# Substitutions in a nanobody designed against a PKD domain-containing protein

The target is a PKD domain-containing protein from Propionibacteriales.

Target sequence: MAEYKDVLFPGLGVKVQPKARTLVNLDTIVYTDQSKVSVNTVSLLGFAVVVEATPMSYIWNFGDGKSVTTTSPGKAYPAKEITHKYLKRGDVSVTLTTNYAARYSVAGTGWQYVEGTVAIAGPATGLLVREAVPVLVDPQR

Starting nanobody, numbered sequentially along the chain: QLQLVESGGGLVQAGGSMRLSCAASRNILFYRMGWHRQAPGKQRELVAKILLGSTDYADSVKGRFTISRDNTKNTVYLQMNSLKVEDTAVYYCAAKDLLTDREYWGQGTQVTVSS

Predicted structure:
């Protein structure tokens, strides 16, 4: 069953800006460009099953113990739609859990709607949080 | 909402057989279906479960009980053979939605095994 769940409900990746590295107290933008309605057909016990998965909400885990839930997949710069400020330097892993609405049809017998949502965690995106380094000016110059 | 209705319980002599049925109100293909039982004064315990064709049984019923399903009738069965007085309990049909982890339970059916 877990194998089918991964095929039927995509785990969405997180895009971050700035890419790969950010600064303490800097607005780091997060978004996903992979969000779409997915329609897949699988064979289960000899039945053809059409599954439709619709992204409904997004849980952004910033890797620092903080998270936010949105109904938008975010947008790249300049929109700054979904942002996060890190307060401590270090490596973090940013992940997105997508809550899918689902319905399926077994052998063409109409749609059966799943009660609730199907939560799917996507792959992590690594991000290095650094402190701003002061520029030391040689007082002799 | 998924509804589960058990039937087929009643009184049976030790050594006898009985078949329980669980009718589901919707297609159960993405559900792990199971039978649980609760004897008076005891905790509810798993008896058997079935997912897609894979079955699993409590040790106390292995070789005597068989779970099966009819996907065209949205029905799950428990065939109980070589019944013992210790099998006396209320038997509950249960379903777990594997997509959402939601659980659903029937009202139960009484099985009484007399010596």
């Amino acid at each position: 069953m877990a194998e089918y769940k991964d095929v039927l409900f995509p785990g969405l990746g997180v895009k971050v800006q700035p890419k790969a590295r950010t600064l303490v107290n800097l607005d780091t933008i997060v978004y996903t460009d992979q969000s779409k309605v997915s329609v897949n057909t699988v064979s289960l016990l000899g039945f053809a099953v059409v599954v439709e998965a619709t992204p409904m909400s997004y849980i952004w885990n910033f890797g620092d113990g903080k998270s936010v839930t949105t109904t938008s997949p975010g947008k790249a710069y300049p929109a700054k739609e979904i942002t996060h400020k890190y307060l401590k330097r270090g490596d973090v892993s940013v992940t997105l859990t997508t809550n899918y609405a689902a319905r399926y049809s077994v052998a063409g017998t109409g749609w059966q709607y799943v009660e609730g949502t199907v939560a799917i965690a996507g792959p992590a995106t690594g991000l290095l949080v650094r402190e701003a380094v002061p520029v030391l000016v040689d007082p002799q110059r | 909402q998924l509804q589960l209705v058990e039937s087929g319980g009643g009184l049976v002599q030790a050594g006898g057989s009985m078949r329980l049925s669980c009718a589901a109100s919707r297609n159960i293909l993405f559900y792990r279906m199971g039978w649980h039982r609760q004897a008076p004064g005891k905790q509810r315990e798993l008896v058997a479960k079935i997912l897609l064709g894979s079955t699993d049984y409590a040790d106390s019923v292995k070789g005597r009980f068989t779970i099966s399903r009819d996907n065209t009738k949205n029905t799950v069965y428990l065939q109980m053979n070589s019944l013992k007085v210790e099998d006396t309990a209320v038997y509950y049909c249960a379903a777990k939605d594997l997509l959402t982890d939601r659980e659903y339970w029937g009202q139960g059916t009484q099985v009484t095994v007399s010596s």

All structures and binding outcomes are predictions from modeled complexes, not measurements.

## Trial 1: L52V

Benchmarked against the starting design, the L52V variant ranks higher for predicted binding. In CDR2, both leucine and valine pack against target M1 and L45. Valine keeps the position hydrophobic with a shorter side chain, but the unchanged partners do not explain the gain. This variant becomes the current lead.

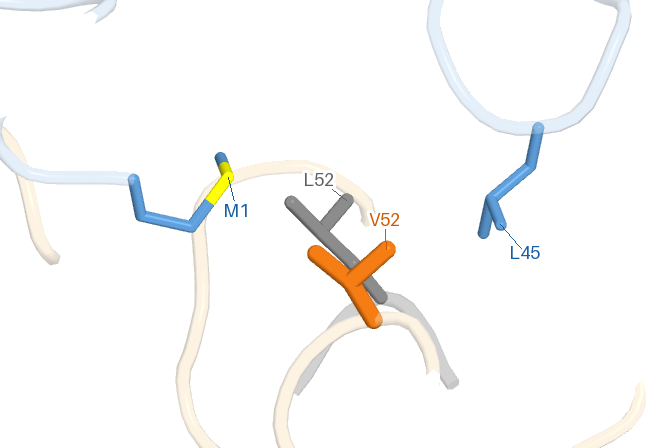
L52V beside target M1 and L45, with the old side chain in gray, the new one in orange and target residues in blue. Dashes in these pictures mark polar contacts in a single prediction; the discussion ignores those that don't recur across predictions.

## Trial 2: G53T

What G53T does to predicted binding, relative to the current lead, is essentially nothing. The CDR2 glycine has no consistent target contact, and threonine only grazes target L45, so the added side chain appears to be tolerated without contributing much. The lead is unchanged.

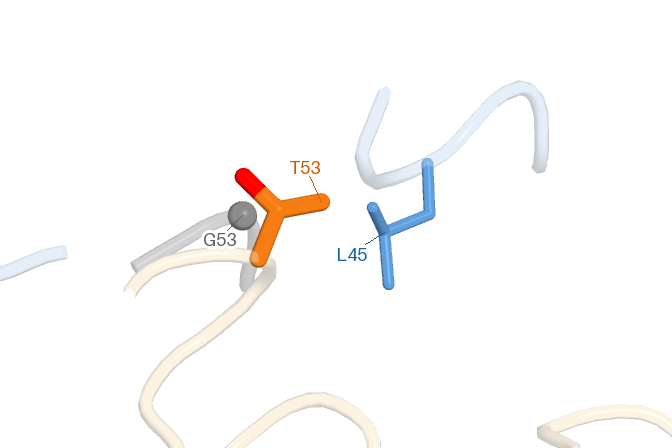
G53T with target L45.

## Trial 3: N27D

N27D is predicted to leave the binder far less able to bind the target. In CDR1, N27 hydrogen-bonds through its backbone to target Q112, whereas the aspartate variant cannot be placed reliably on the target. The two side chains are nearly the same size, which suggests that the negative charge or the missing amide donor is responsible. N27 stays.

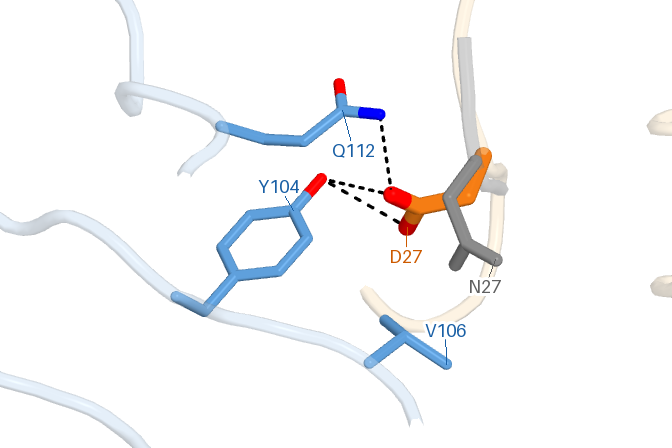
N27D with target Y104, V106 and Q112.

## Trial 4: R102Y

Compared with the current lead, R102Y ranks far lower for predicted binding. The CDR3 arginine lies against target E115, and with tyrosine no dependable complex emerges. A flexible, positive side chain plausibly suits this acidic loop residue better than a neutral ring does. R102 is retained.

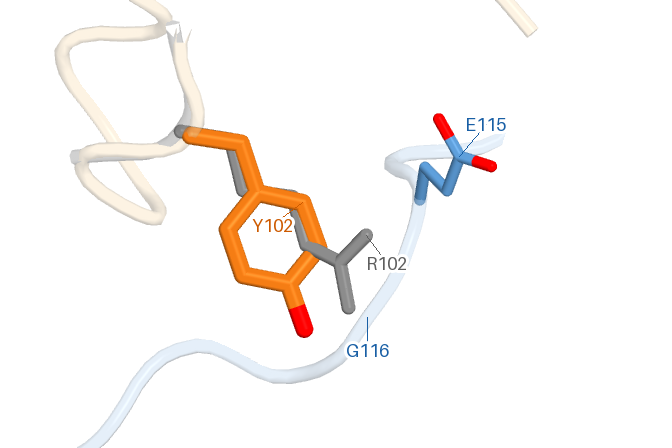
R102Y with target E115 and G116.

## Trial 5: Y31S

The modeled effect of Y31S, relative to the current lead, is a large reduction in binding. Y31 in CDR1 only brushes target Y104 and Q112, yet the serine variant has no well-defined binding mode. Such light contacts do not account for the loss, though the ring may help support the binder's own loops. Y31 stays.

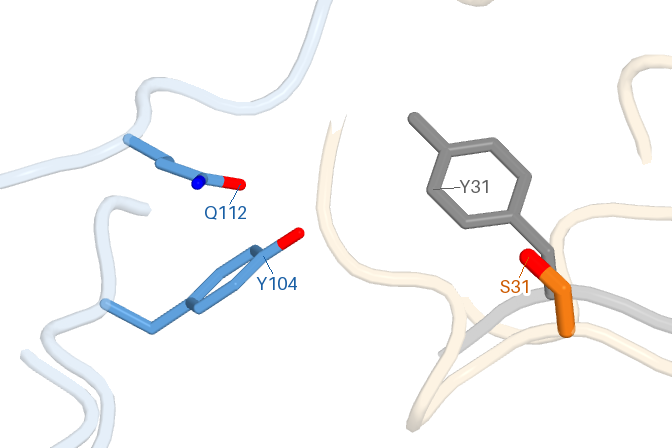
Y31S with target Y104 and Q112.

## Trial 6: G53T/L98V

G53T/L98V is expected to leave the binder better able to bind than the current lead. T53 in CDR2 adds a glancing contact with target L45, while V98 in CDR3 rests on target M1, as leucine does. Since G53T alone is neutral, the gain probably arises from L98V or from the pairing, although the contacts show no clear cause. Both substitutions are carried forward with L52V.

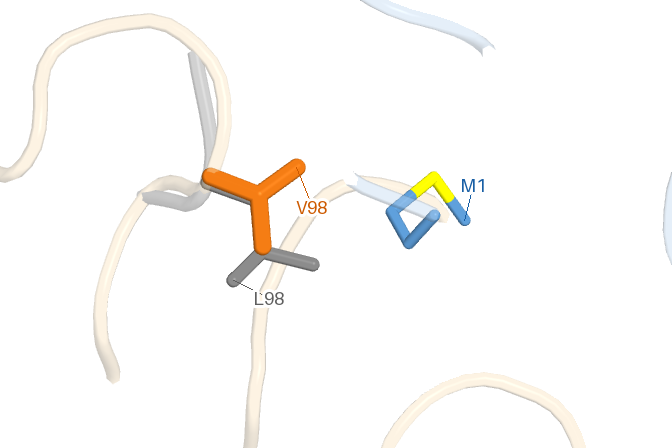
L98V with target M1.

## Trial 7: R26D

Set against the current lead, R26D ranks far lower for computed binding. In the lead, this CDR1 arginine packs against target Q112, hydrogen-bonds to the backbone of target Y113 and forms a salt bridge with target E115. The variant yields no reliable complex. Aspartate probably lacks the reach for these contacts and would bring negative charge toward the glutamate. R26 is kept.

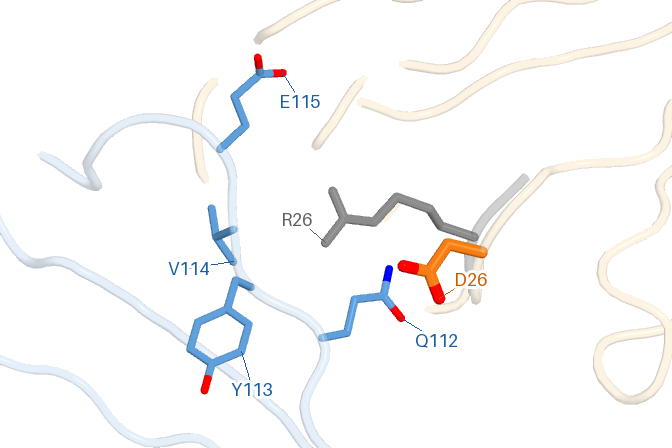
R26D with target Q112, Y113, V114 and E115.

## Trial 8: L99F/Y104F

What L99F/Y104F does to predicted binding, relative to the current lead, is reduce it. Both positions are in CDR3. F99 keeps leucine's backbone hydrogen bond to target K5 and its packing against target F9 and V118, and also reaches target L8 and V114. Without its hydroxyl, however, binder residue 104 loses the hydrogen bond to target E115 and scarcely meets it.

Binder F30 also loses contact with target L8, and binder R102 no longer packs against target E115. These losses may outweigh the added hydrophobic contact, but the two substitutions cannot be judged separately. Neither is kept.

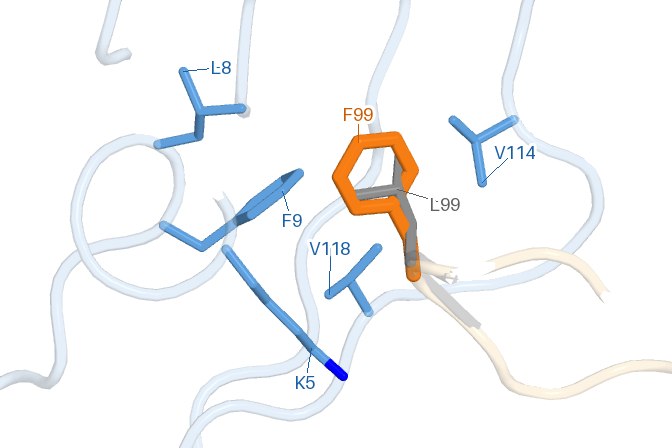
L99F with target K5, L8, F9, V114 and V118.

## Trial 9: L99K

L99K is predicted to make the binder much less able to bind than the current lead. Leucine sits against the nonpolar target residues F9 and V118, with its backbone bonded to target K5, while the lysine variant's placement is uncertain. Burying a charge on this hydrophobic surface is the likely cost. L99 stays.

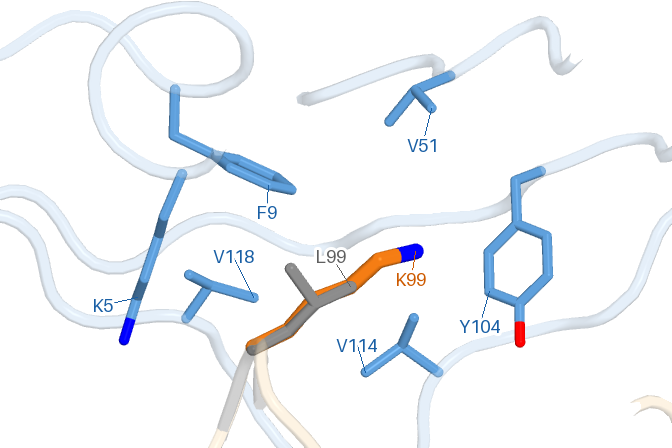
L99K overlaid on the earlier design's pose, with target residues including K5, F9 and V118.

## Trial 10: Y31R/D97G

Benchmarked against the current lead, Y31R/D97G ranks far lower for predicted binding. Y31 in CDR1 lightly contacts target Y104 and Q112, and D97 in CDR3 just reaches target V114. No credible bound arrangement emerges for the variant. The pair removes a ring, raises the net charge and loosens the backbone, any of which could disturb the loops, but neither substitution can be singled out. Both are dropped.

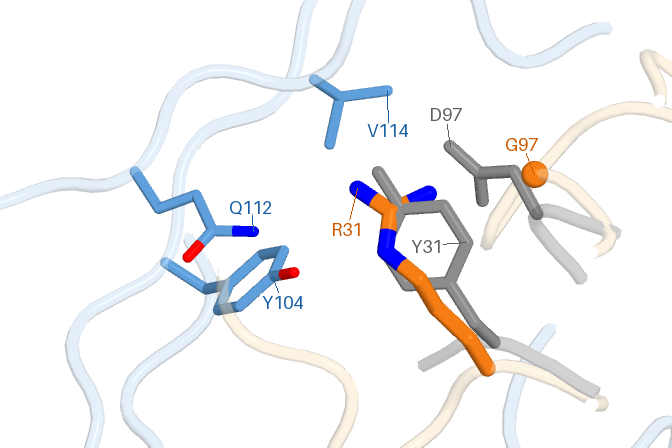
Y31R/D97G overlaid on the earlier design's pose, with target Y104, Q112 and V114.

## Trial 11: L29I

The computed effect of L29I on binding, relative to the current lead, is to improve it. The CDR1 leucine contacts target L45, F47 and V106. Isoleucine keeps the latter two and trades target L45 for L44, while binder N27 gains packing against target V106. With size and hydrophobicity conserved, branching closer to the backbone seems to fit these strand residues better. L29I joins the lead.

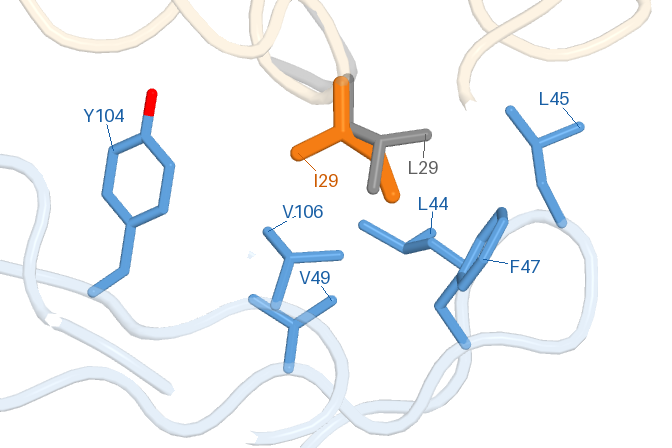
L29I with target residues including L44, L45, F47 and V106.

## Trial 12: I29W

I29W is expected to leave the binder far less able to bind than the current lead. Tryptophan keeps isoleucine's contacts with target L44, F47 and V106 and adds target L45. Binder N27 gains hydrogen bonds to target Y104 and Q112 and packs against that tyrosine, but leaves target V106. Binder R102 loses its hydrogen bond to the backbone of target E115.

The contacts alone do not explain so large a drop, although the bulky indole may strain the surrounding fit. I29 is retained.

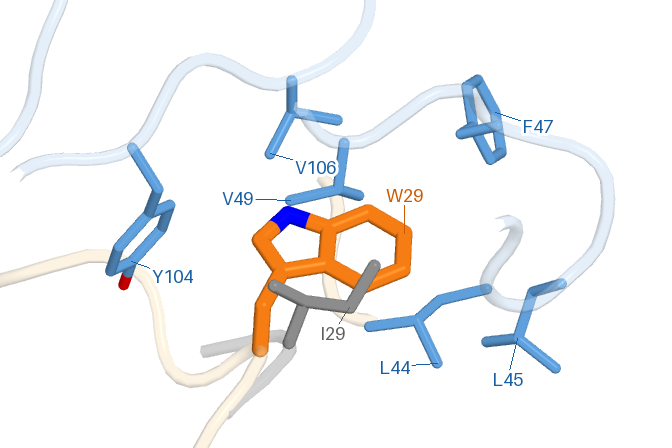
I29W with target L44, L45, F47, V49, Y104 and V106.

## Trial 13: V98Q

Compared with the current lead, V98Q ranks far lower for modeled binding. The CDR3 valine packs against target M1, whereas glutamine makes no lasting target contact. Leucine and valine both engage this methionine, suggesting that it needs a nonpolar partner and is poorly served by an amide. V98 stays.

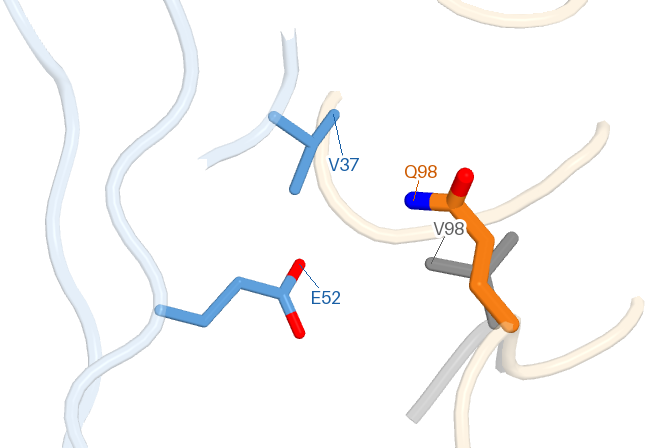
V98Q with the old binder overlaid on the new pose, showing target V37 and E52.

## Trial 14: F30S

What F30S does to predicted binding, relative to the current lead, is reduce it sharply. The CDR1 phenylalanine nestles among target M1, L44, V49, V51 and Y104. With serine the binder shifts, and residue 30 instead contacts target Y104, V106 and Q112, hydrogen-bonding to the backbone of target G110 and through its own backbone to target Q112.

Binder I29 moves from target L44 to T109 and G110, and binder L2 gains a backbone hydrogen bond to target E115. Binder R26 and N27 lose their packing against target Q112 and V106, respectively. The new polar contacts apparently cannot replace a ring seated in a hydrophobic patch. F30 is kept.

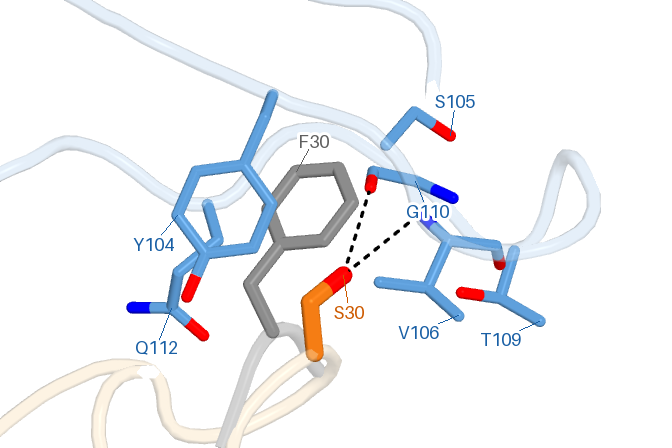
F30S with the old binder overlaid on the new pose, showing target Y104, S105, V106, T109, G110 and Q112.

## Trial 15: L99E

L99E is predicted to leave the binder much less able to bind than the current lead. Here the CDR3 leucine contacts target F9 and bonds through its backbone to target K5. Glutamate might in principle pair with that lysine, yet the variant cannot be positioned with confidence. Both charges fare poorly at position 99, which points to a need for a nonpolar side chain. L99 remains.

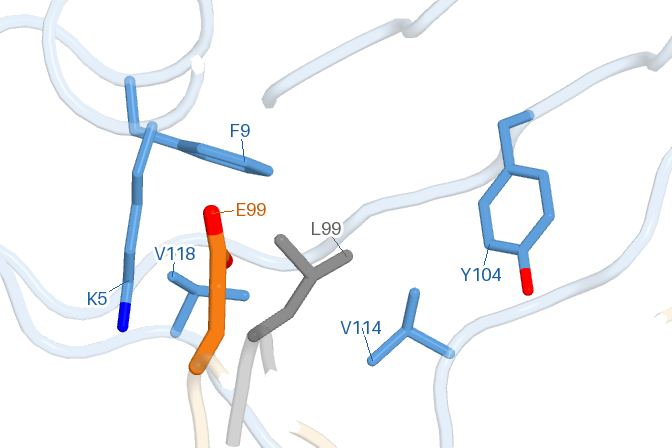
L99E overlaid on the earlier design's pose, with target residues including K5, F9 and V118.

## Trial 16: D97P

Set against the current lead, D97P ranks far lower for predicted binding. D97 makes only marginal contact with target V114, which does not explain why the variant lacks a reliable complex. Proline restricts the backbone and removes its amide hydrogen. A role for aspartate in shaping CDR3 would fit both this result and that of Y31R/D97G. D97 stays.

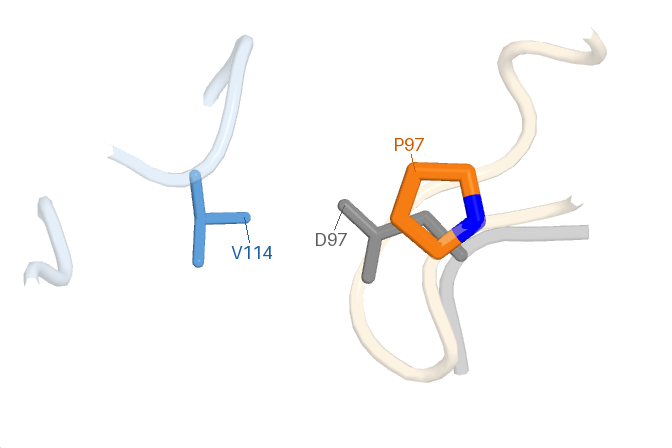
D97P with target V114.

## Trial 17: F30Y/V98P

The modeled effect of F30Y/V98P, relative to the current lead, is a large loss of binding. In the lead, F30 in CDR1 occupies the patch formed by target M1, L44, V49, V51 and Y104, and V98 in CDR3 shares the methionine. The variant has no convincing placement. A hydroxyl in the patch or a proline in the loop could each be disruptive, and this trial cannot distinguish them. Neither is adopted.

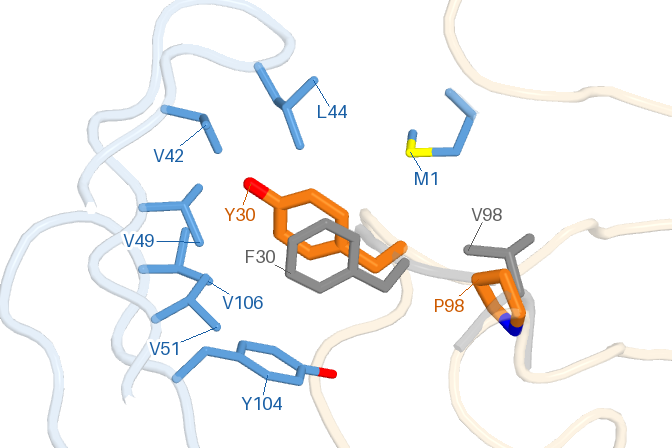
F30Y/V98P overlaid on the earlier design's pose, with target residues including M1, L44, V49, V51 and Y104.

## Trial 18: F30Y

F30Y alone is expected to leave the binder far less able to bind than the current lead. Tyrosine adds only a hydroxyl to the ring that lies among target M1, L44, V49, V51 and Y104, but no trustworthy complex results. The patch probably offers that group too little room or no hydrogen-bonding partner. F30Y could therefore account for the preceding result, leaving the effect of V98P unknown. F30 is retained.

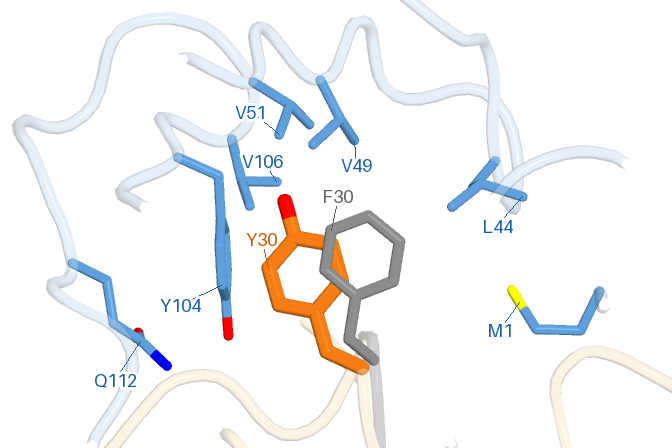
F30Y overlaid on the earlier design's pose, with target residues including M1, L44, V49, V51 and Y104.

## Final design and target preferences

The best design of the series is L29I/L52V/G53T/L98V. It ranks far above the starting design for predicted binding, and its interface is modeled with confidence.

Final sequence: QLQLVESGGGLVQAGGSMRLSCAASRNIIFYRMGWHRQAPGKQRELVAKILVTSTDYADSVKGRFTISRDNTKNTVYLQMNSLKVEDTAVYYCAAKDVLTDREYWGQGTQVTVSS

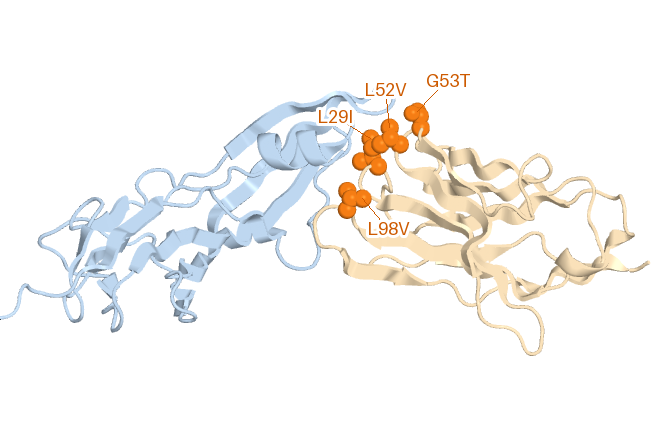
The final complex, with the target in pale blue, the binder in pale orange and side chains that differ from the start as orange spheres.

The predictions favor a closely fitted hydrophobic center. Binder position 30 calls for phenylalanine against target M1, L44, V49, V51 and Y104. At position 29, isoleucine outranks leucine and tryptophan against target L44, F47 and V106. Modest aliphatic side chains suit the other nonpolar sites: V52 on target L45, V98 on target M1 and L99 on target F9. Binder L51 also meets target M1, and framework residues R69, N71 and T72 border target L45 and F47.

Along the target loop from Q112 to E115, the predictions favor neutral polar or positive partners. Binder R26 and the backbone of N27 engage target Q112, while binder Q1, R102 and Y104 gather around target E115. Binder Y31 and D97 appear worth preserving despite their slight contacts.

The models disfavor aspartate at binder position 26 or 27, tyrosine at 102, either charge at 99, glutamine at 98, tryptophan at 29, proline at 97, serine at 31, and serine or tyrosine at 30. On this target, matching side-chain shape and polarity is predicted to matter more than adding contacts.